User: The target is an ATP-dependent DNA ligase from Pseudomonadota, possibly just one domain: MKIKCIQSESFAIVGYEPSAIALGGIGRLLLAARKGDGLVYVGGVGTGFTQATGTALRKQMDKLIIDKPSLAMPLRKKGYRWIKPQLIAEIALRGWTDDGKLRHASYKGLRHDADEASVYRLR

The starting nanobody is: QVQLQESGGGLVQPGGSLRLSCAASGSIYDVIRKGWYRQTPGNQRELVATINGLDSTYYADSLKGRFTISRENAENTVYLQMNSLKPEDTAIYYCKYLSFTEDAKWKQYWGQGTQVTVSS

Backbone model:
Amino acid sequence: MKIKCIQSESFAIVGYEPSAIALGGIGRLLLAARKGDGLVYVGGVGTGFTQATGTALRKQMDKLIIDKPSLAMPLRKKGYRWIKPQLIAEIALRGWTDDGKLRHASYKGLRHDADEASVYRLR
Amino acid sequence: QVQLQESGGGLVQPGGSLRLSCAASGSIYDVIRKGWYRQTPGNQRELVATINGLDSTYYADSLKGRFTISRENAENTVYLQMNSLKPEDTAIYYCKYLSFTEDAKWKQYWGQGTQVTVSS
């Protein structure tokens, strides 16, 4: 079996799950890739934040809250907070699961130099 | 169909200034980002500046301090103030709006482009 290399790719932030431990923090970021002209959920990332970076990102996301997910296929889960997909995250990953979710993903930071064309495109 | 139209381009000497404007011909709902891009012959369009619905701005590193993006919500307009222009700023400048529609799709709106030429 082949060893998967670490990749660095960009994804749209479509929501988050609050931290159960740190008030005003992030438990998981919810990420989407492009498919056609829509966004498809590709999983969450729960690592790669400091307390400071997580809190700062949470403050930005809390200004973008929306009622329905910005996803081509509806996704419902208790505890998720959905946001307008204005923020692009750089993510380290070691490939994809069989059901199309990020494997071993870690948050690297926001892409301030990027637009939506930089968001990873699924086939 | 809603169209974007740039204005304010033209010929200017090095060190000069121009203000680009971009206006939509109708309503575009759920706009999440507006931006300016530029393109020289034989190259891909490059990002110049963006502004989002929270008035958070971004500029390409080489342009910092010389260009300012701003928007007018009441008139659905975006501007690019370009100061201290250099010959390497010569390009076609395009505005772009990004919306996210009710059926969960990104939709891009591009202007036709306006020529900016910096030459003595």

How does it sit?

Advisor: All structures and binding effects here come from computation rather than experiment. Numbering is sequential along each chain, not an antibody scheme.

In CDR3, W106 rests against target A12, R34, L39, E116 and V119, while F100 lies on target L39, S70 and P85. Binder K96 forms salt bridges with target D115 and E116, and framework Y37 hydrogen-bonds to that D115. In CDR1, I32 and R33 meet target Q86; in CDR2, Y58 covers target H112 and D113.

User: Binder N52 grazes target Q86, Y58 lies on H112 and D113, and Q108 hydrogen-bonds to E116. Would N52L/Y58W/Q108R tighten or loosen the grip?

Advisor: Tighten it, by prediction, making this the running best. L52 packs against target Q86, W58 covers the same pair, and R108 forms salt bridges with D37 and E116. Binder I32 and R33 gain contacts, while L54 loses its own. Added bulk and complementary charge may both help, but no single replacement can take the credit.

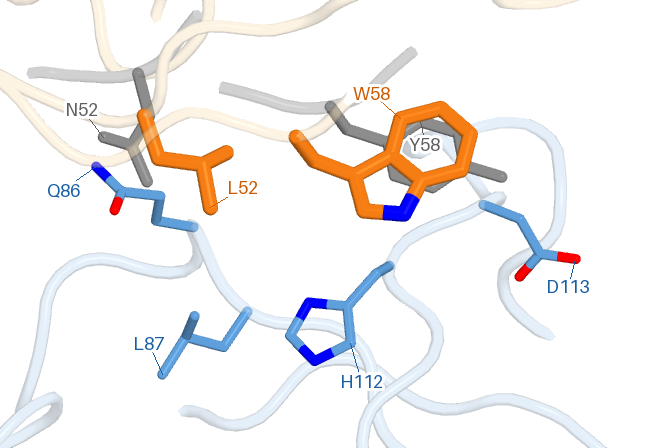
Y58W and N52L near target Q86, L87, H112 and D113, with old side chains gray, new ones orange and target residues blue. Here and below, any dashes link polar atoms that lie close in one sampled model; a bond that most other predictions lack is treated as absent in the text.

User: Binder A104 only brushes target D37 to L39 and S70 to A72. Is A104Y an upgrade or a downgrade?

Advisor: Neither; a predicted sideways move, so alanine stays. The ring settles on target S70, L71 and A72, apparently to little benefit.

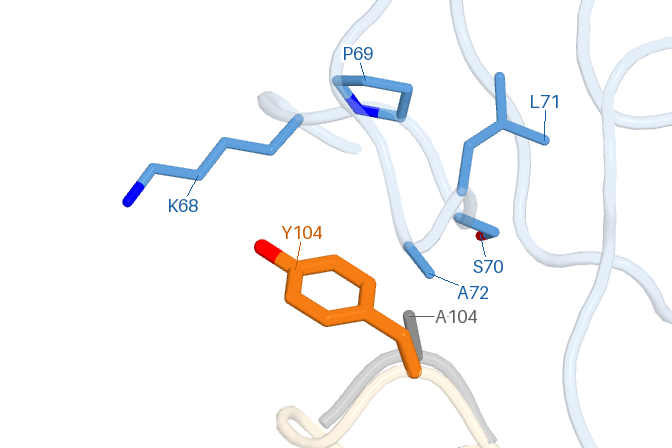
A104Y beside target K68 to A72.

User: Binder L52 packs against target Q86. Characterise the effect of L52I.

Advisor: Neutral: modelled binding is about the same, and leucine stays. Isoleucine still meets Q86. Binder R33 gains target I88 while I32 loses its backbone hydrogen bond to Q86, perhaps an even trade.

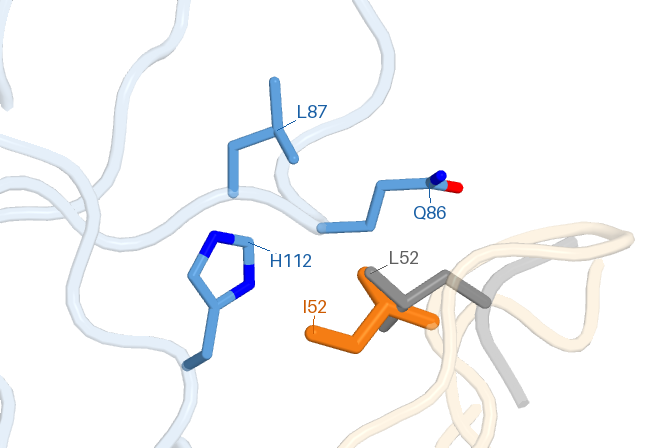
L52I with target Q86, L87 and H112.

User: Binder S56, in CDR2, has no steady target contact. Does S56N undermine what the running best does well?

Advisor: No, it is predicted to build on it, and is carried forward. The longer amide just reaches target Q60 on a helix. That polar touch may help, though it is thin evidence for a cause.

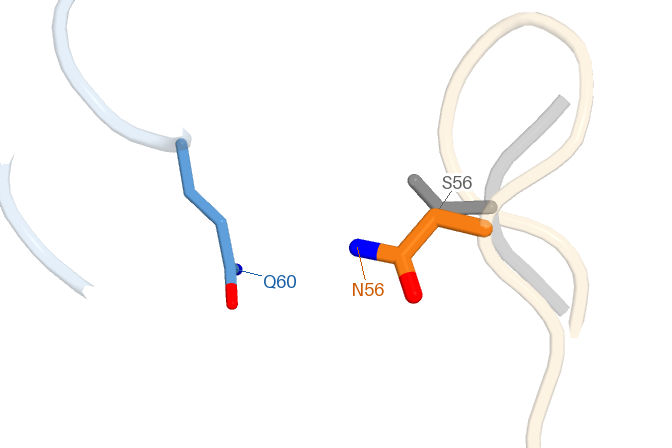
S56N near target Q60.

User: Binder N56 grazes target Q60, L98 lies on E116, and W106 fills its broad site, hydrogen-bonding to the D37 and P85 backbones. Would N56D/L98F/W106Y tighten or loosen the hold?

Advisor: Loosen it greatly, the prediction says, so all three are dropped. No reliable pose emerges, leaving no new contacts to read and no way to single out a culprit.

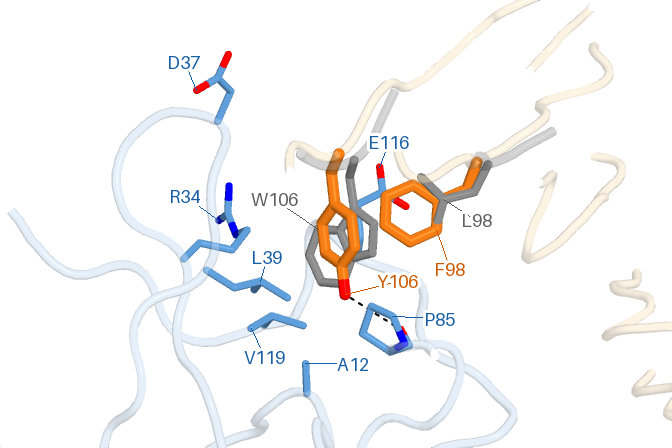
W106Y and L98F with target A12, R34, D37, L39, P85, E116 and V119.

User: With N56 in place, binder A104 still skims the target around S70. Is A104Y an upgrade or a downgrade here?

Advisor: Again neither in predicted binding, and it is not kept. Tyrosine covers target S70, L71 and A72 as before, suggesting that extra surface alone earns little on this loop.

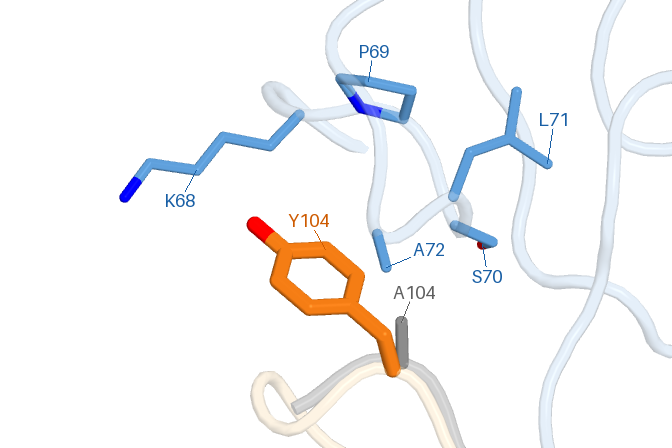
A104Y alongside target K68, P69, S70, L71 and A72.

User: Binder F100 rests on target S70 and P85. How would you characterise F100L?

Advisor: Unfavourable: computed binding suffers, so phenylalanine stays. Leucine keeps P85 but loses S70, probably lacking the ring's reach. Binder A104 picks up S70 and D30 pairs with target K84, without making up the loss.

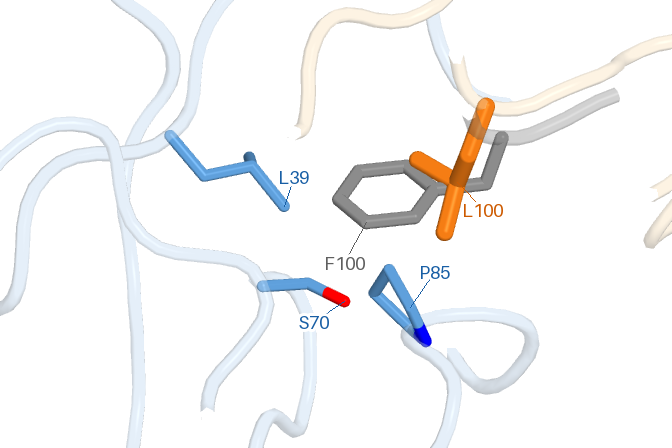
F100L with target L39, S70 and P85.

User: Binder W58 covers target H112 and D113. Does reverting it with W58Y undermine the running best?

Advisor: Yes, predicted binding weakens, and tryptophan stays. Tyrosine hydrogen-bonds to H112 but no longer packs on D113, and binder I32 loses target P85. The broader ring seems worth more than the hydrogen bond, suggesting that W58 contributed to the earlier triple's gain.

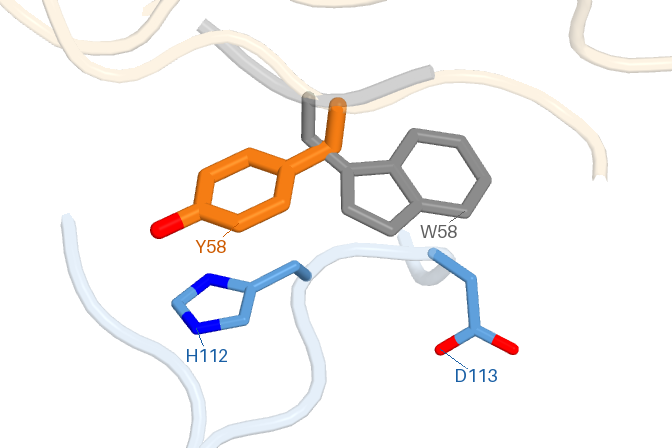
W58Y beside target H112 and D113.

User: Binder K96 pairs with target D115 and E116. Would K96S tighten or loosen the grip?

Advisor: Loosen it drastically in the model, so lysine stays. The variant has no dependable pose. Serine is short and uncharged, and likely leaves both carboxylates without a central partner.

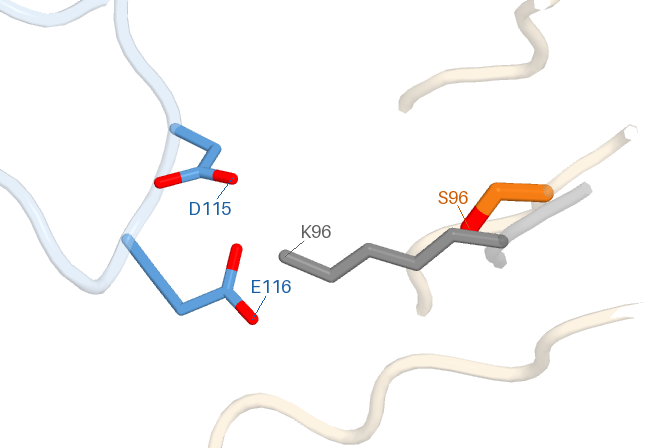
K96S with target D115 and E116.

User: Binder R33 hydrogen-bonds to the backbones of target Q86 and A114, L52 meets Q86, and L98 meets E116. Is R33K/L52F/L98Y an upgrade or a downgrade?

Advisor: A steep predicted downgrade, and it is set aside. Its placement is too uncertain to describe. Lysine offers fewer hydrogen-bond donors and the rings may crowd the interface, but these effects cannot be separated.

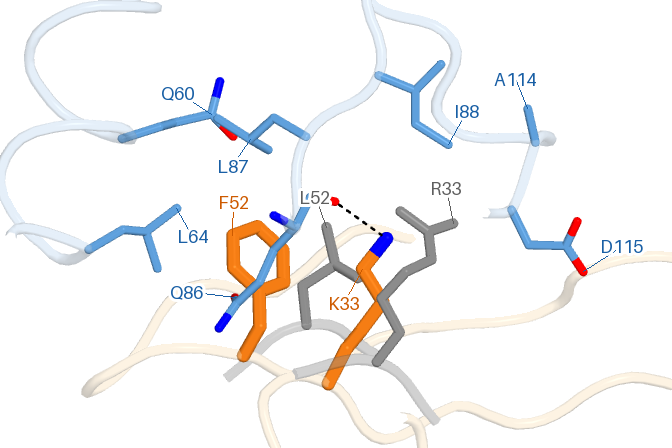
R33K and L52F with target Q60, L64, Q86, L87, I88, A114 and D115.

User: Back at binder W58, over target H112 and D113, what is the effect of W58T?

Advisor: Strongly unfavourable for expected binding; tryptophan remains. Threonine still touches both residues, though binder I32 loses its backbone bond to target Q86. Tryptophan ahead of tyrosine, with threonine far behind, suggests that broad aromatic coverage matters.

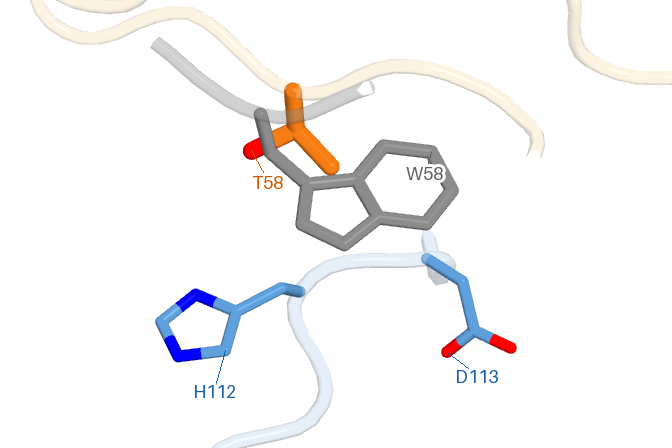
W58T beside target H112 and D113.

User: Binder W106 touches target A12, R34, L39, P85, E116 and V119, and bonds to the D37 and P85 backbones. Does W106F undermine the running best?

Advisor: No, it keeps pace in the prediction, without being adopted. Phenylalanine retains only L39, E116 and the D37 backbone bond, while binder N56 gains a hydrogen bond to target Q60. The retained contacts may be the ones that count.

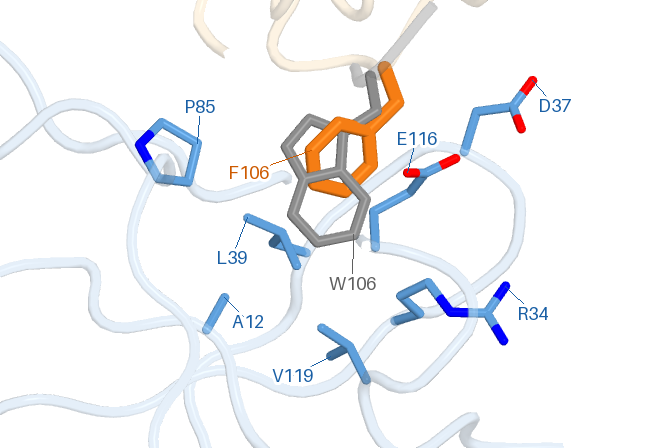
W106F among target A12, R34, D37, L39, P85, E116 and V119.

User: Binder N56 lightly touches target Q60. Would N56G tighten or loosen the hold?

Advisor: Loosen it, as modelled, so asparagine stays. Glycine makes no lasting contact. Like serine, it may be too short to reach Q60, and it could also make the loop floppier.

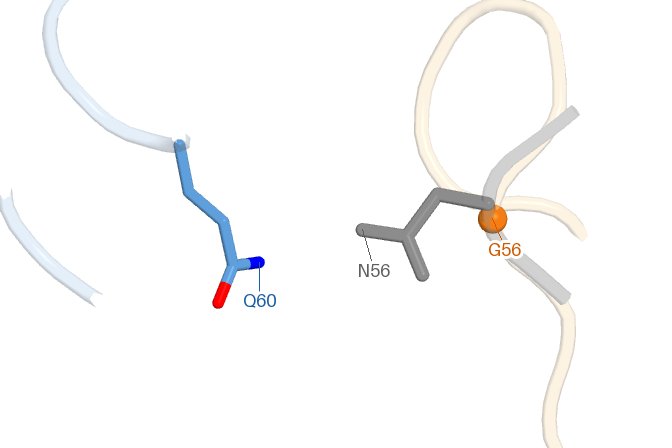
N56G near target Q60.

User: Binder A104 still has only glancing contacts around target S70. Is A104K an upgrade or a downgrade?

Advisor: A predicted upgrade, and the new running best. Lysine packs against target S70. Since tyrosine touches more without helping, the benefit may come from the flexible, charged side chain rather than from bulk.

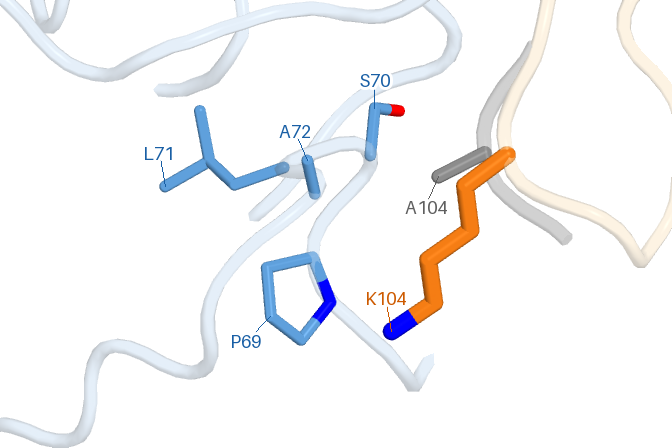
A104K with target P69, S70, L71 and A72.

User: Binder F100 now contacts target L39, S70 and P85. Characterise F100L in this setting.

Advisor: Very unfavourable: predicted binding drops sharply, and phenylalanine stays. Leucine holds only P85, although binder D30 gains target K84 and R33 gains D115. Again, the ring appears to span a patch that leucine cannot.

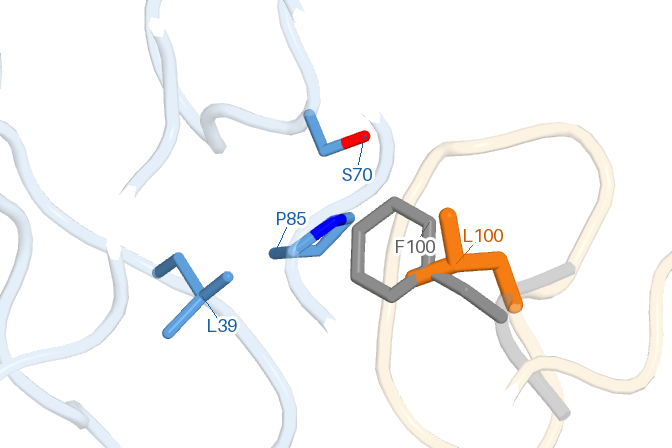
F100L against target L39, S70 and P85.

User: Binder K34, in CDR1, makes no steady target contact. Does K34S undermine the running best?

Advisor: No, it builds on it in the prediction, and is kept. Serine has no steady contact either. Binder D30 gains a salt bridge with target K84 and R33 packs against Q86, while I32 loses K84 and F100 loses L39. The effect looks indirect, perhaps a resettling of CDR1.

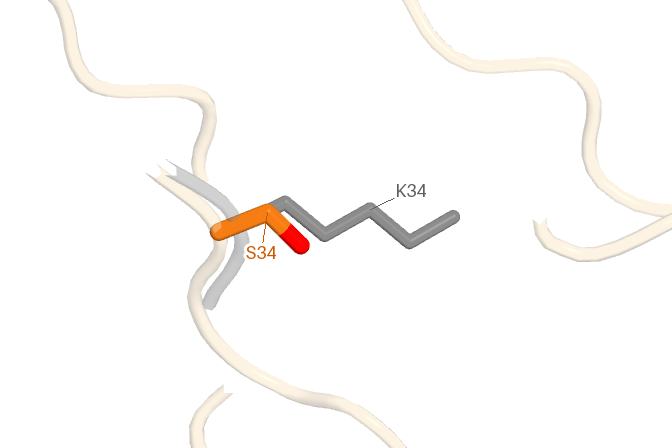
K34S, with no target residue close enough to draw.

User: Binder R33 packs against target Q86 and bonds to the Q86 and A114 backbones. Would R33W tighten or loosen the grip?

Advisor: Loosen it, by the computation, so arginine stays. Tryptophan lies on target D115 instead, and binder W106 loses P85. New contacts from binder L47, N56 and F100 apparently cannot replace arginine's backbone hydrogen bonds.

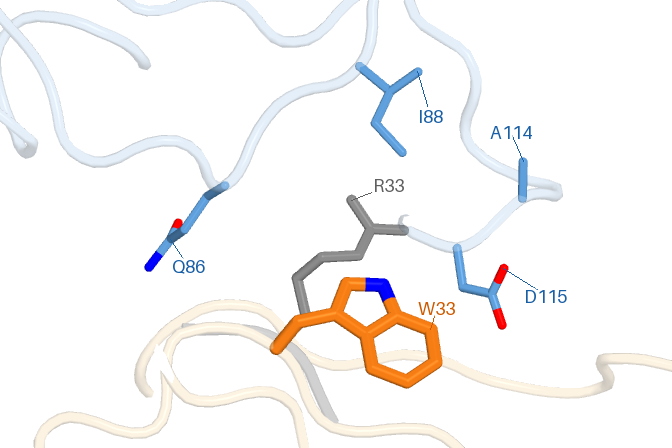
R33W with target Q86, I88, A114 and D115.

User: Binder L52 still rests on target Q86. Is L52I an upgrade or a downgrade now?

Advisor: A large predicted downgrade, so leucine stays. Isoleucine still meets Q86, and binder D30 stops packing on target K84, which hardly explains so big a drop. The same replacement was neutral before S56N, A104K and K34S, so tolerance seems to depend on the surrounding design.

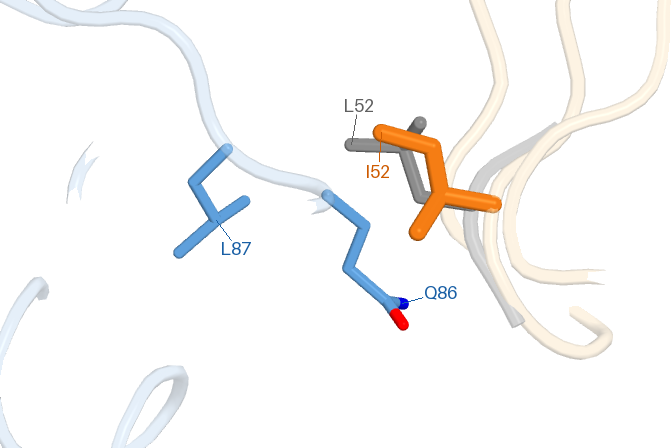
L52I beside target Q86 and L87.

User: Which design is best overall?

Advisor: The one carrying K34S/N52L/S56N/Y58W/A104K/Q108R: QVQLQESGGGLVQPGGSLRLSCAASGSIYDVIRSGWYRQTPGNQRELVATILGLDNTWYADSLKGRFTISRENAENTVYLQMNSLKPEDTAIYYCKYLSFTEDKKWKRYWGQGTQVTVSS

It is predicted to bind far better than the start, with a confidently modelled interface in which binder K104 also hydrogen-bonds to the backbone of target P69.

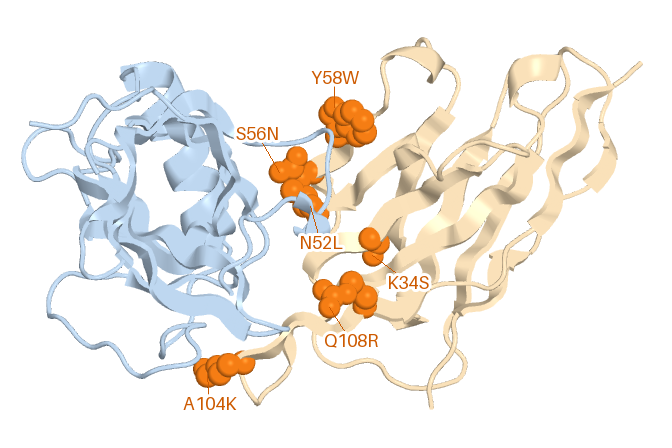
The whole final complex, with the target pale blue, the binder pale orange and side chains that differ from the start as orange spheres.

User: What does this target want from a binder?

Advisor: The predictions favour positive charge facing the target's acidic D115, E116 and D37, supplied by binder K96 and R108, though R108 is never tested alone. They favour aromatics at three binder positions: tryptophan at 58 over target H112 and D113, phenylalanine at 100 across S70 and P85, and tryptophan or phenylalanine at 106 against L39 and E116.

Around target Q86, they prefer binder R33 for its backbone hydrogen bonds and leucine at 52. At the binder's margins, they prefer asparagine at 56, lysine at 104 and serine at the non-contacting position 34.

They argue against removing the charge at binder 96, shrinking 58 or 100, and putting tryptophan at 33, glycine at 56 or, in the final design, isoleucine at 52. Extra contacts alone, as with tyrosine at 104, need not improve predicted binding.